Client: The target is the thioredoxin domain of protein disulfide isomerase-like 1-5 from Oryza sativa subsp. japonica.

Target sequence: LLEGTLPPYFRSEPVPEEKGPIEKVVGRTFDSSVLESPQNVFLEVHAPWCVDCEAISKNVEKLAKHFNDLGQTNLKFARIDASVNEHPKLQINNYPTLLLYPAQDKSNPIKLSKKSNLKDMAKFVKEKLQ

Starting minibinder: GMHFLSKSMQRKIRRAMRLLKEVIEENKGNPNLANQFKKVLKKVEEAIEDEDEAEAIKYYYLMEIVIKQMREKKAAAAQ

Predicted structure:
């Protein structure tokens, strides 16, 4: 297999202009919004065919509101549609997947259980913030 | 039966279900992905049994998304 000098092509949606409590991350912004962010990043990885993703996304929205109401400024909530956005450091093929990227250790994201109730998930996330 | 749906929609759903079953078989080596596609198929079957037009149409479009993306991925890999 010939190793070329061209960068690999990775699918990405256009960079969004929308601002909300949960940031939409695309392939082109994954580095800056997640890996290079000074904040802890809670990332929801989803796909349009994911039957369970609607319910999980609603719980993630409630979680984001909870931490925002507490004034937690060192935690960012984000979501990425993995069916149309690719990144070499995001190799997920099971949706939804919930990942916490610690502010001081972006190379070792923590996979969260989607079966936890909202209160236990909030407690776990708070314990893992850096 | 699908008599609660237009004849055109019935044909589209039958075709999409057949193709999704082929996609599931083609992806049996990736059980996480294949199982997700099986869930979509199950939801369509449940919507048909329940005669729920909105659900049947919703999951028909999800089937079409899977079929399109997997055919594009397969075509790109053949290039």
């Amino acid at each position: 297999l010939l190793e070329g000098t061209l960068p690999p092509y990775f699918r990405s949606e256009p960079v969004p202009e929308e601002k909300g409590p949960i940031e939409k991350v695309v392939g082109r912004t994954f580095d800056s919004s997640v890996l290079e962010s000074p904040q802890n990043v809670f990332l929801e990885v989803h796909a349009p065919w994911c039957v369970d993703c609607e319910a999980i996304s609603k719980n993630v929205e409630k979680l984001a509101k909870h931490f925002n109401d507490l004034g937690q400024t060192n935690l960012k909530f984000a979501r990425i549609d993995a069916s149309v956005n690719e990144h070499p450091k995001l190799q997920i093929n099971n949706y939804p997947t919930l990942l916490l990227y610690p502010a001081q250790d972006k190379s070792n994201p923590i996979k969260l259980s989607k079966k936890s109730n909202l209160k236990d998930m909030a407690k776990f996330v708070k314990e893992k913030l850096q | 039966g699908m008599h609660f749906l237009s004849k055109s929609m019935q044909r589209k759903i039958r075709r999409a279900m057949r193709l999704l079953k082929e996609v599931i078989e083609e992806n049996k080596g990736n059980p996480n992905l294949a199982n997700q596609f099986k869930k979509v198929l199950k939801k369509v079957e449940e919507a048909i049994e329940d005669e729920d037009e909105a659900e049947a149409i919703k999951y028909y479009y999800l089937m079409e998304i899977v079929i399109k993306q997997m055919r594009e991925k397969k075509a790109a890999a053949a290039q």

Consultant: All structures and binding changes here are computed predictions, not measurements.

Client: Rate Lys58Ala, in the binder's third helix: helps, hurts, or neutral?

Consultant: The starting design has no reliable placement on the target, so its contacts are unknown. The substitution is predicted to hurt. The variant is also unplaced, leaving the cause unclear.

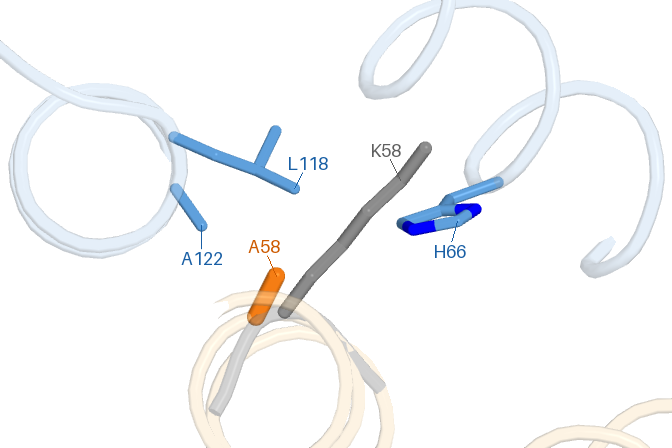
Lys58Ala, with the old binder laid onto the new pose, showing the old side chain in gray, the new in orange, and target His66, Leu118 and Ala122 in blue. Dashes in these pictures mark polar contacts in a single prediction; the text goes by what most predictions agree on, which may be fewer bonds.

Client: Does Lys58Ser gain or lose affinity relative to the start?

Consultant: It loses predicted affinity, again without a dependable pose. Neither small side chain does as well as lysine.

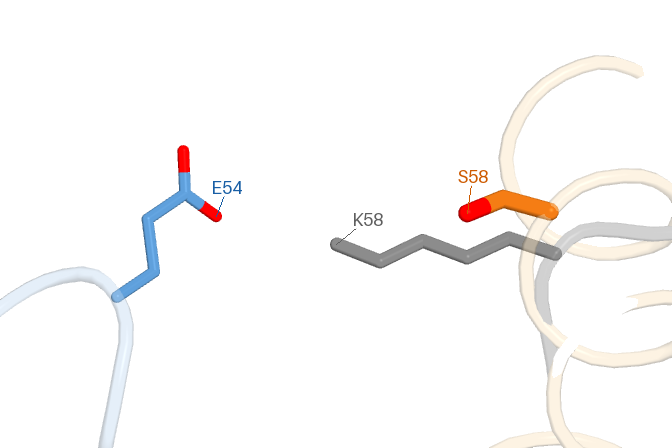
Lys58Ser with target Glu54.

Client: Does Asn32Leu+Phe37Arg+Gln69His, spanning the second and third helices, strengthen or weaken the complex?

Consultant: It weakens the modelled complex. Docking stays uncertain, and no single substitution can be blamed.

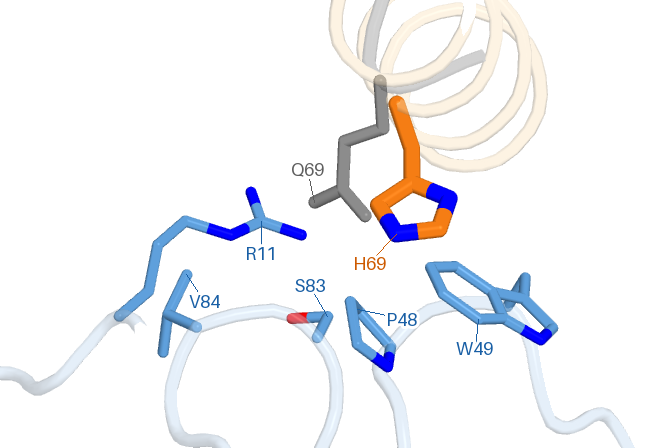
Gln69His with target Arg11, Trp49 and Ser83.

Client: How does Gln36Arg+Lys58Ile+Leu62His, on those same helices, rate?

Consultant: It is predicted to hurt, with no trustworthy contacts to say why.

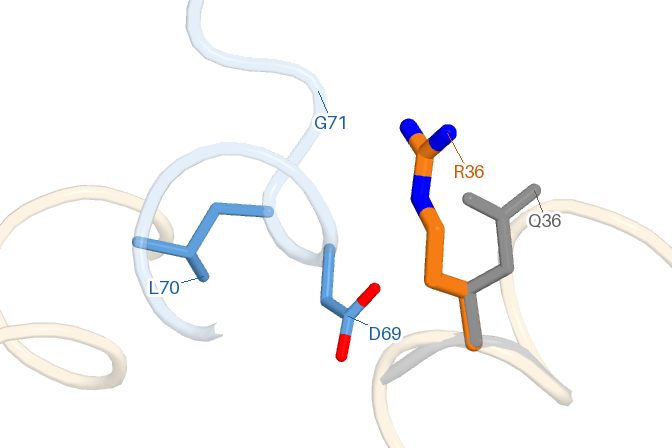
Gln36Arg, with the old binder laid onto the new pose, and target Asp69, Leu70 and Gly71.

Client: Is affinity gained or lost with Leu33Ile+Lys58Arg+Leu62Ser?

Consultant: Lost, by prediction. The binder still has no clear placement, and the three effects cannot be separated.

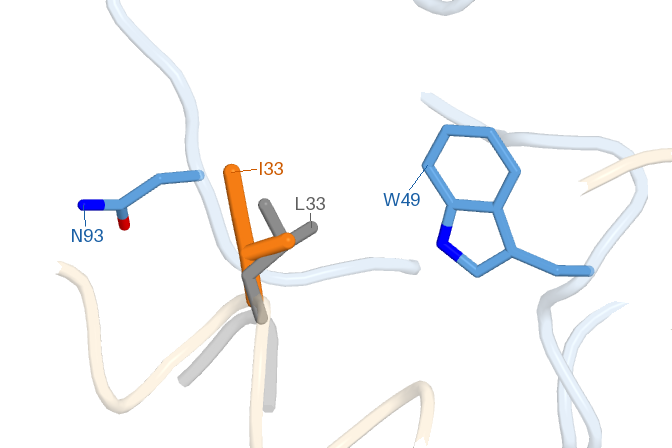
Leu33Ile with target Trp49 and Asn93.

Client: Does Phe37Ile, in the second helix, make the complex stronger or weaker?

Consultant: Weaker, in the model. Losing the aromatic ring may matter, but the pose is too doubtful to show how.

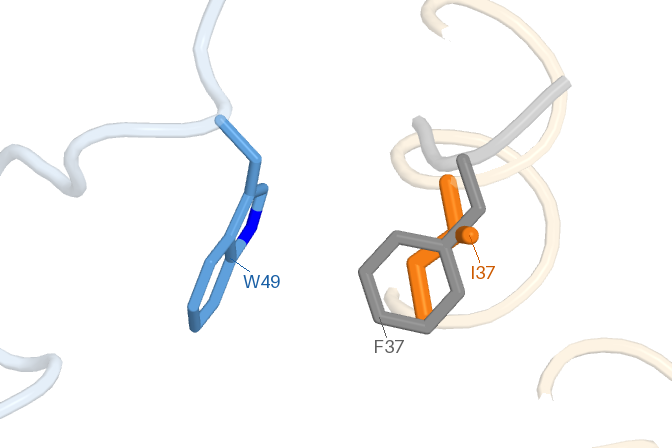
Phe37Ile with target Trp49.

Client: Does Lys43Tyr, further along that helix, help or hurt?

Consultant: It is expected to hurt, and the geometry remains unresolved. The start is still the best design so far.

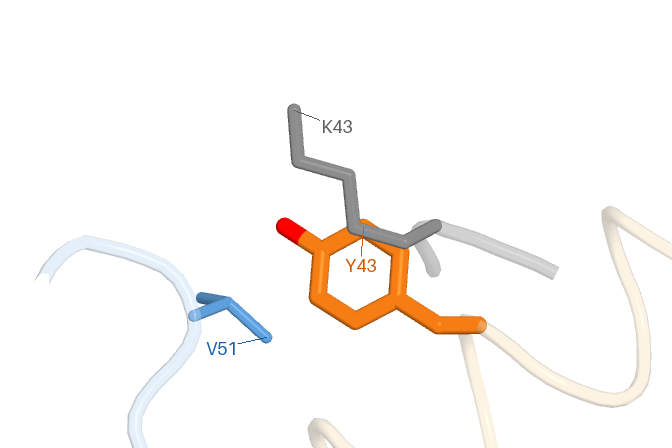
Lys43Tyr with target Val51.

Client: Asn30Thr+Glu53Pro+Ile65Leu alters a loop and two third-helix positions. Does affinity rise or fall?

Consultant: Predicted affinity rises, and all three substitutions carry forward. A credible pose emerges: binder Leu65 rests against target Pro48, binder Thr30 grazes target Asn93, and binder Pro53 makes no consistent contact. Leucine branches further from the backbone than isoleucine and may fit the target's proline ring better, though no substitution is isolated here.

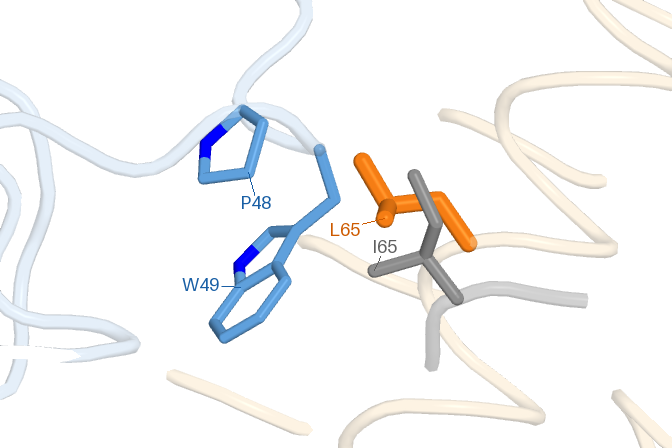
Ile65Leu with target Pro48 and Trp49.

Client: Does adding Gln36Phe+Lys39Asn+Val66Phe strengthen or weaken that complex?

Consultant: Binder Gln36 hydrogen-bonds to the target's Trp49 and Asn93 backbone and lies against its Tyr95. Binder Lys39 touches target Val51 and forms a salt bridge with Asp52, while binder Val66 meets target Trp49. The modelled complex weakens greatly and loses its defined pose. Phenylalanine cannot replace glutamine's hydrogen bonds, and two new rings may crowd the tryptophan, but the blame cannot be apportioned.

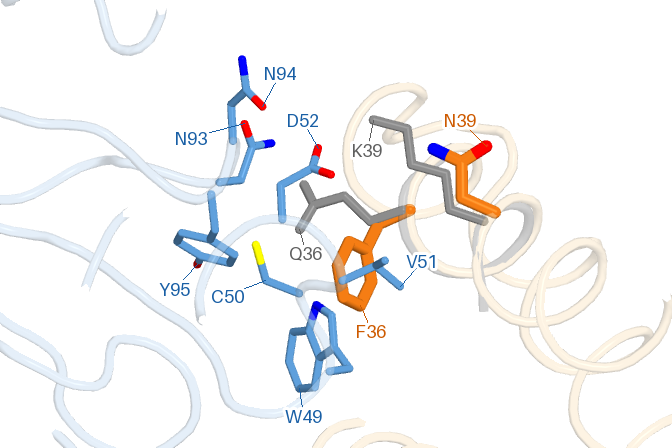
Gln36Phe+Lys39Asn laid onto the earlier design's pose, with target Trp49, Val51, Asp52, Asn93 and Tyr95.

Client: How would you rate Leu33Glu?

Consultant: Binder Leu33, in the second helix, sits against target Asn93. The substitution is predicted to hurt, and the placement becomes unreliable. A carboxylate probably tolerates partial burial less well than leucine does.

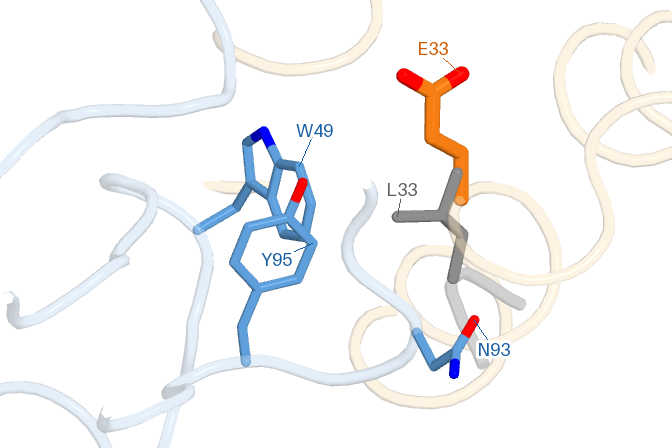
Leu33Glu with target Trp49, Asn93 and Tyr95.

Client: Does Lys58Ala gain or lose affinity when made on the best design so far?

Consultant: Here binder Lys58 just brushes target Glu54. The variant loses predicted affinity and has no settled pose. Opposite charges attract even without close packing, so removing the positive charge may explain it.

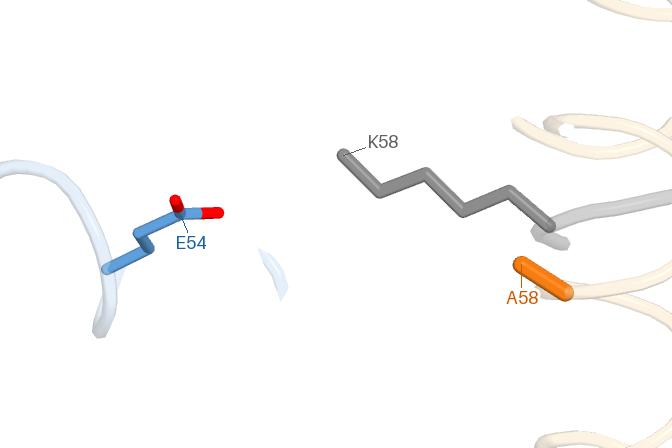
Lys58Ala with target Glu54.

Client: Does Lys43Thr strengthen or weaken the complex?

Consultant: Binder Lys43 lies against target Val51. The predicted complex is much weaker, with docking now uncertain. Lysine's long hydrocarbon stem may cover the valine in a way that threonine, shorter and less suited to helices, cannot.

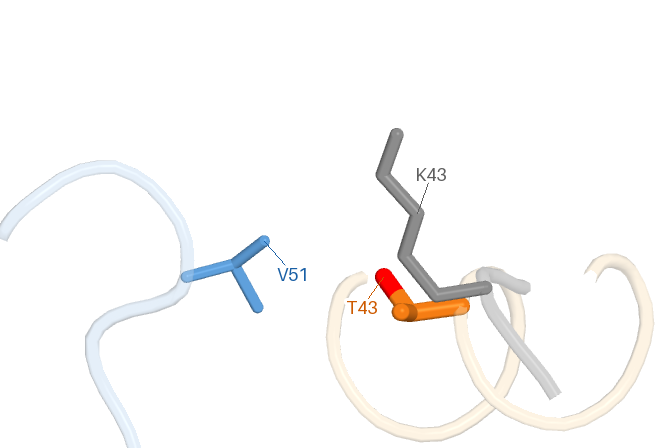
Lys43Thr with target Val51.

Client: Rate Leu33Met+Phe37Met+Val40Ile, all in the second helix.

Consultant: Binder Leu33 contacts target Asn93, binder Phe37 leans on target Trp49, and binder Val40 skims target Trp49 and Val51. The combination hurts badly in the prediction, leaving no convincing pose. All three remain hydrophobic, which suggests that shape matters here as well.

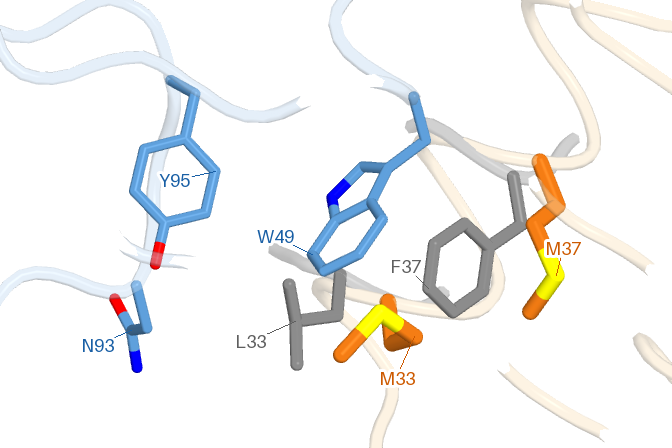
Leu33Met+Phe37Met with target Trp49, Asn93 and Tyr95.

Client: Is affinity gained or lost with Gln69Tyr?

Consultant: Binder Gln69, in the third helix, hydrogen-bonds to target Ser83. The variant gains predicted affinity and becomes the best design so far. Tyrosine lies against target Trp49 and Ser83, so its broad ring may more than repay the lost hydrogen bond.

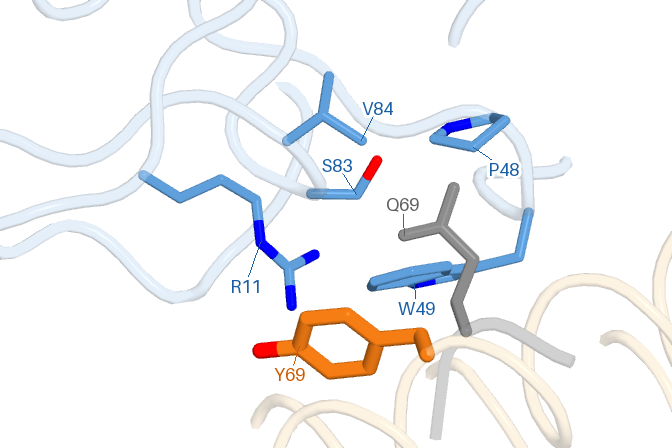
Gln69Tyr with target Pro48, Trp49 and Ser83.

Client: Does Gln36Arg alone strengthen or weaken this complex?

Consultant: Binder Gln36 still bonds to the target's Trp49 and Asn93 backbone and touches its Tyr95. Arginine sharply weakens the modelled complex, and no clear pose survives. It is probably too long for this spot, and its side chain cannot accept hydrogen bonds as glutamine's can.

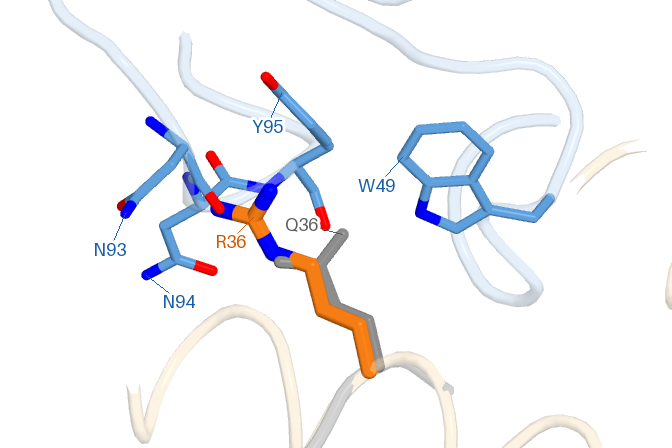
Gln36Arg laid onto the earlier design's pose, with target Trp49, Asn93, Asn94 and Tyr95.

Client: Is Lys39Glu helpful, harmful, or neutral?

Consultant: Binder Lys39, in the second helix, contacts target Val51 and pairs with target Asp52. The reversal is predicted to be about neutral and is not kept. Glutamate retains the valine contact without the salt bridge, while binder Gln36 gains contact with target Asn94 and a hydrogen bond to the target's Tyr95 backbone. Either the bridge contributes little or those gains offset its loss.

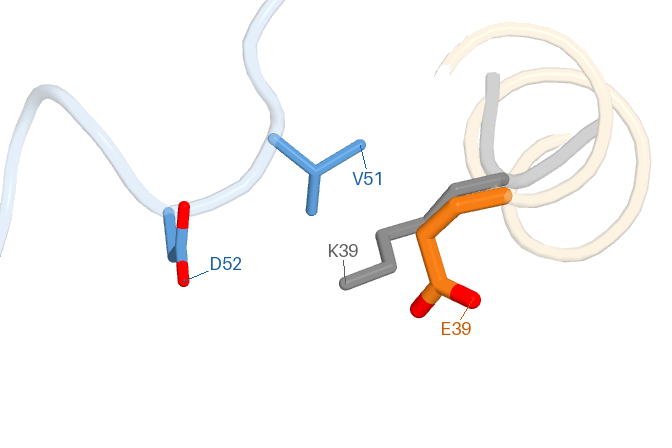
Lys39Glu with target Val51 and Asp52.

Client: Does Leu62Ser gain or lose affinity against the best design so far?

Consultant: Binder Leu62, in the third helix, presses on target Trp49. The variant gains computed affinity and is kept. Serine still touches the tryptophan. Binder Gln36 gives up its hydrogen bond to target Trp49, but gains one to the target's Tyr95 backbone and contacts its Asn94. A smaller side chain may let the helices settle differently against these loops. Its earlier showing, in a losing combination on an unplaced binder, evidently says little about serine itself.

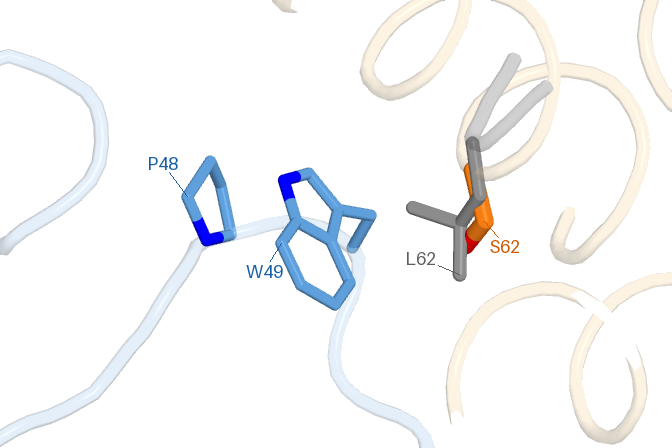
Leu62Ser with target Pro48 and Trp49.

Client: Does Tyr69Glu strengthen or weaken the complex?

Consultant: Binder Tyr69 now rests only on target Ser83. Glutamate strengthens the predicted complex and carries forward. It keeps that contact and hydrogen-bonds to target Trp49, although binder Gln36 no longer lies against target Tyr95. The carboxylate plausibly supplies a partner for the tryptophan's ring NH, which binder Gln36 has released.

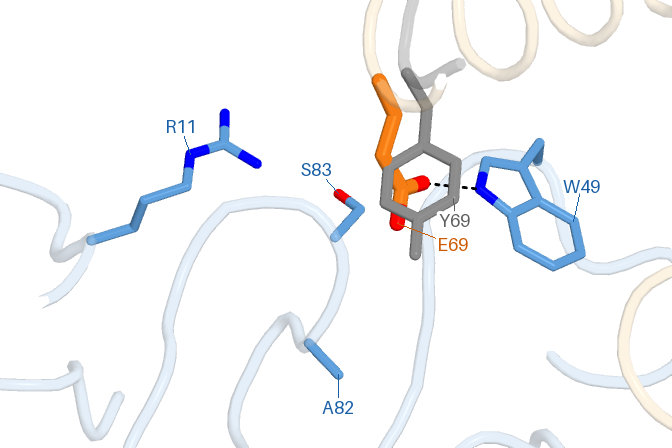
Tyr69Glu with target Arg11, Trp49, Ala82 and Ser83.

Client: Which design is best overall?

Consultant: The one carrying Asn30Thr+Glu53Pro+Leu62Ser+Ile65Leu+Gln69Glu. It is predicted to bind far better than the start, with a well-defined interface.

Final sequence: GMHFLSKSMQRKIRRAMRLLKEVIEENKGTPNLANQFKKVLKKVEEAIEDEDPAEAIKYYYSMELVIKEMREKKAAAAQ

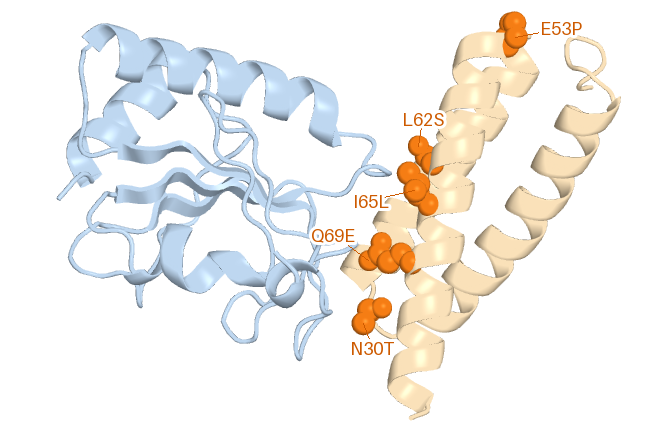
The whole final complex, with the target pale blue, the binder pale orange, and side chains that differ from the start as orange spheres.

Client: What does this target want from a binder?

Consultant: The predictions favor two helices gathered around target Trp49. Binder Phe37, Leu65 and Val66 give it hydrophobic cover, with Leu65 also meeting target Pro48. Small serine is preferred to leucine at binder position 62, and with it in place, a hydrogen-bond-accepting glutamate suits position 69.

They also favor glutamine at binder position 36, bonding to the backbone of target Asn93 and Tyr95. Beside it, binder Leu33 rests on target Asn93 and binder Asn32 hydrogen-bonds to it. Lysine is preferred at binder position 43, against target Val51, and at 58, in a salt bridge with target Glu54. Binder Lys39 pairs with target Asp52 but appears replaceable, while the bridge from binder Glu72 to target Arg11 is untested.

On the binder, the predictions argue against bulky replacements at 36, negative charge at 33, shortening the lysines at 43 or 58, and giving up the aromatic ring at 37.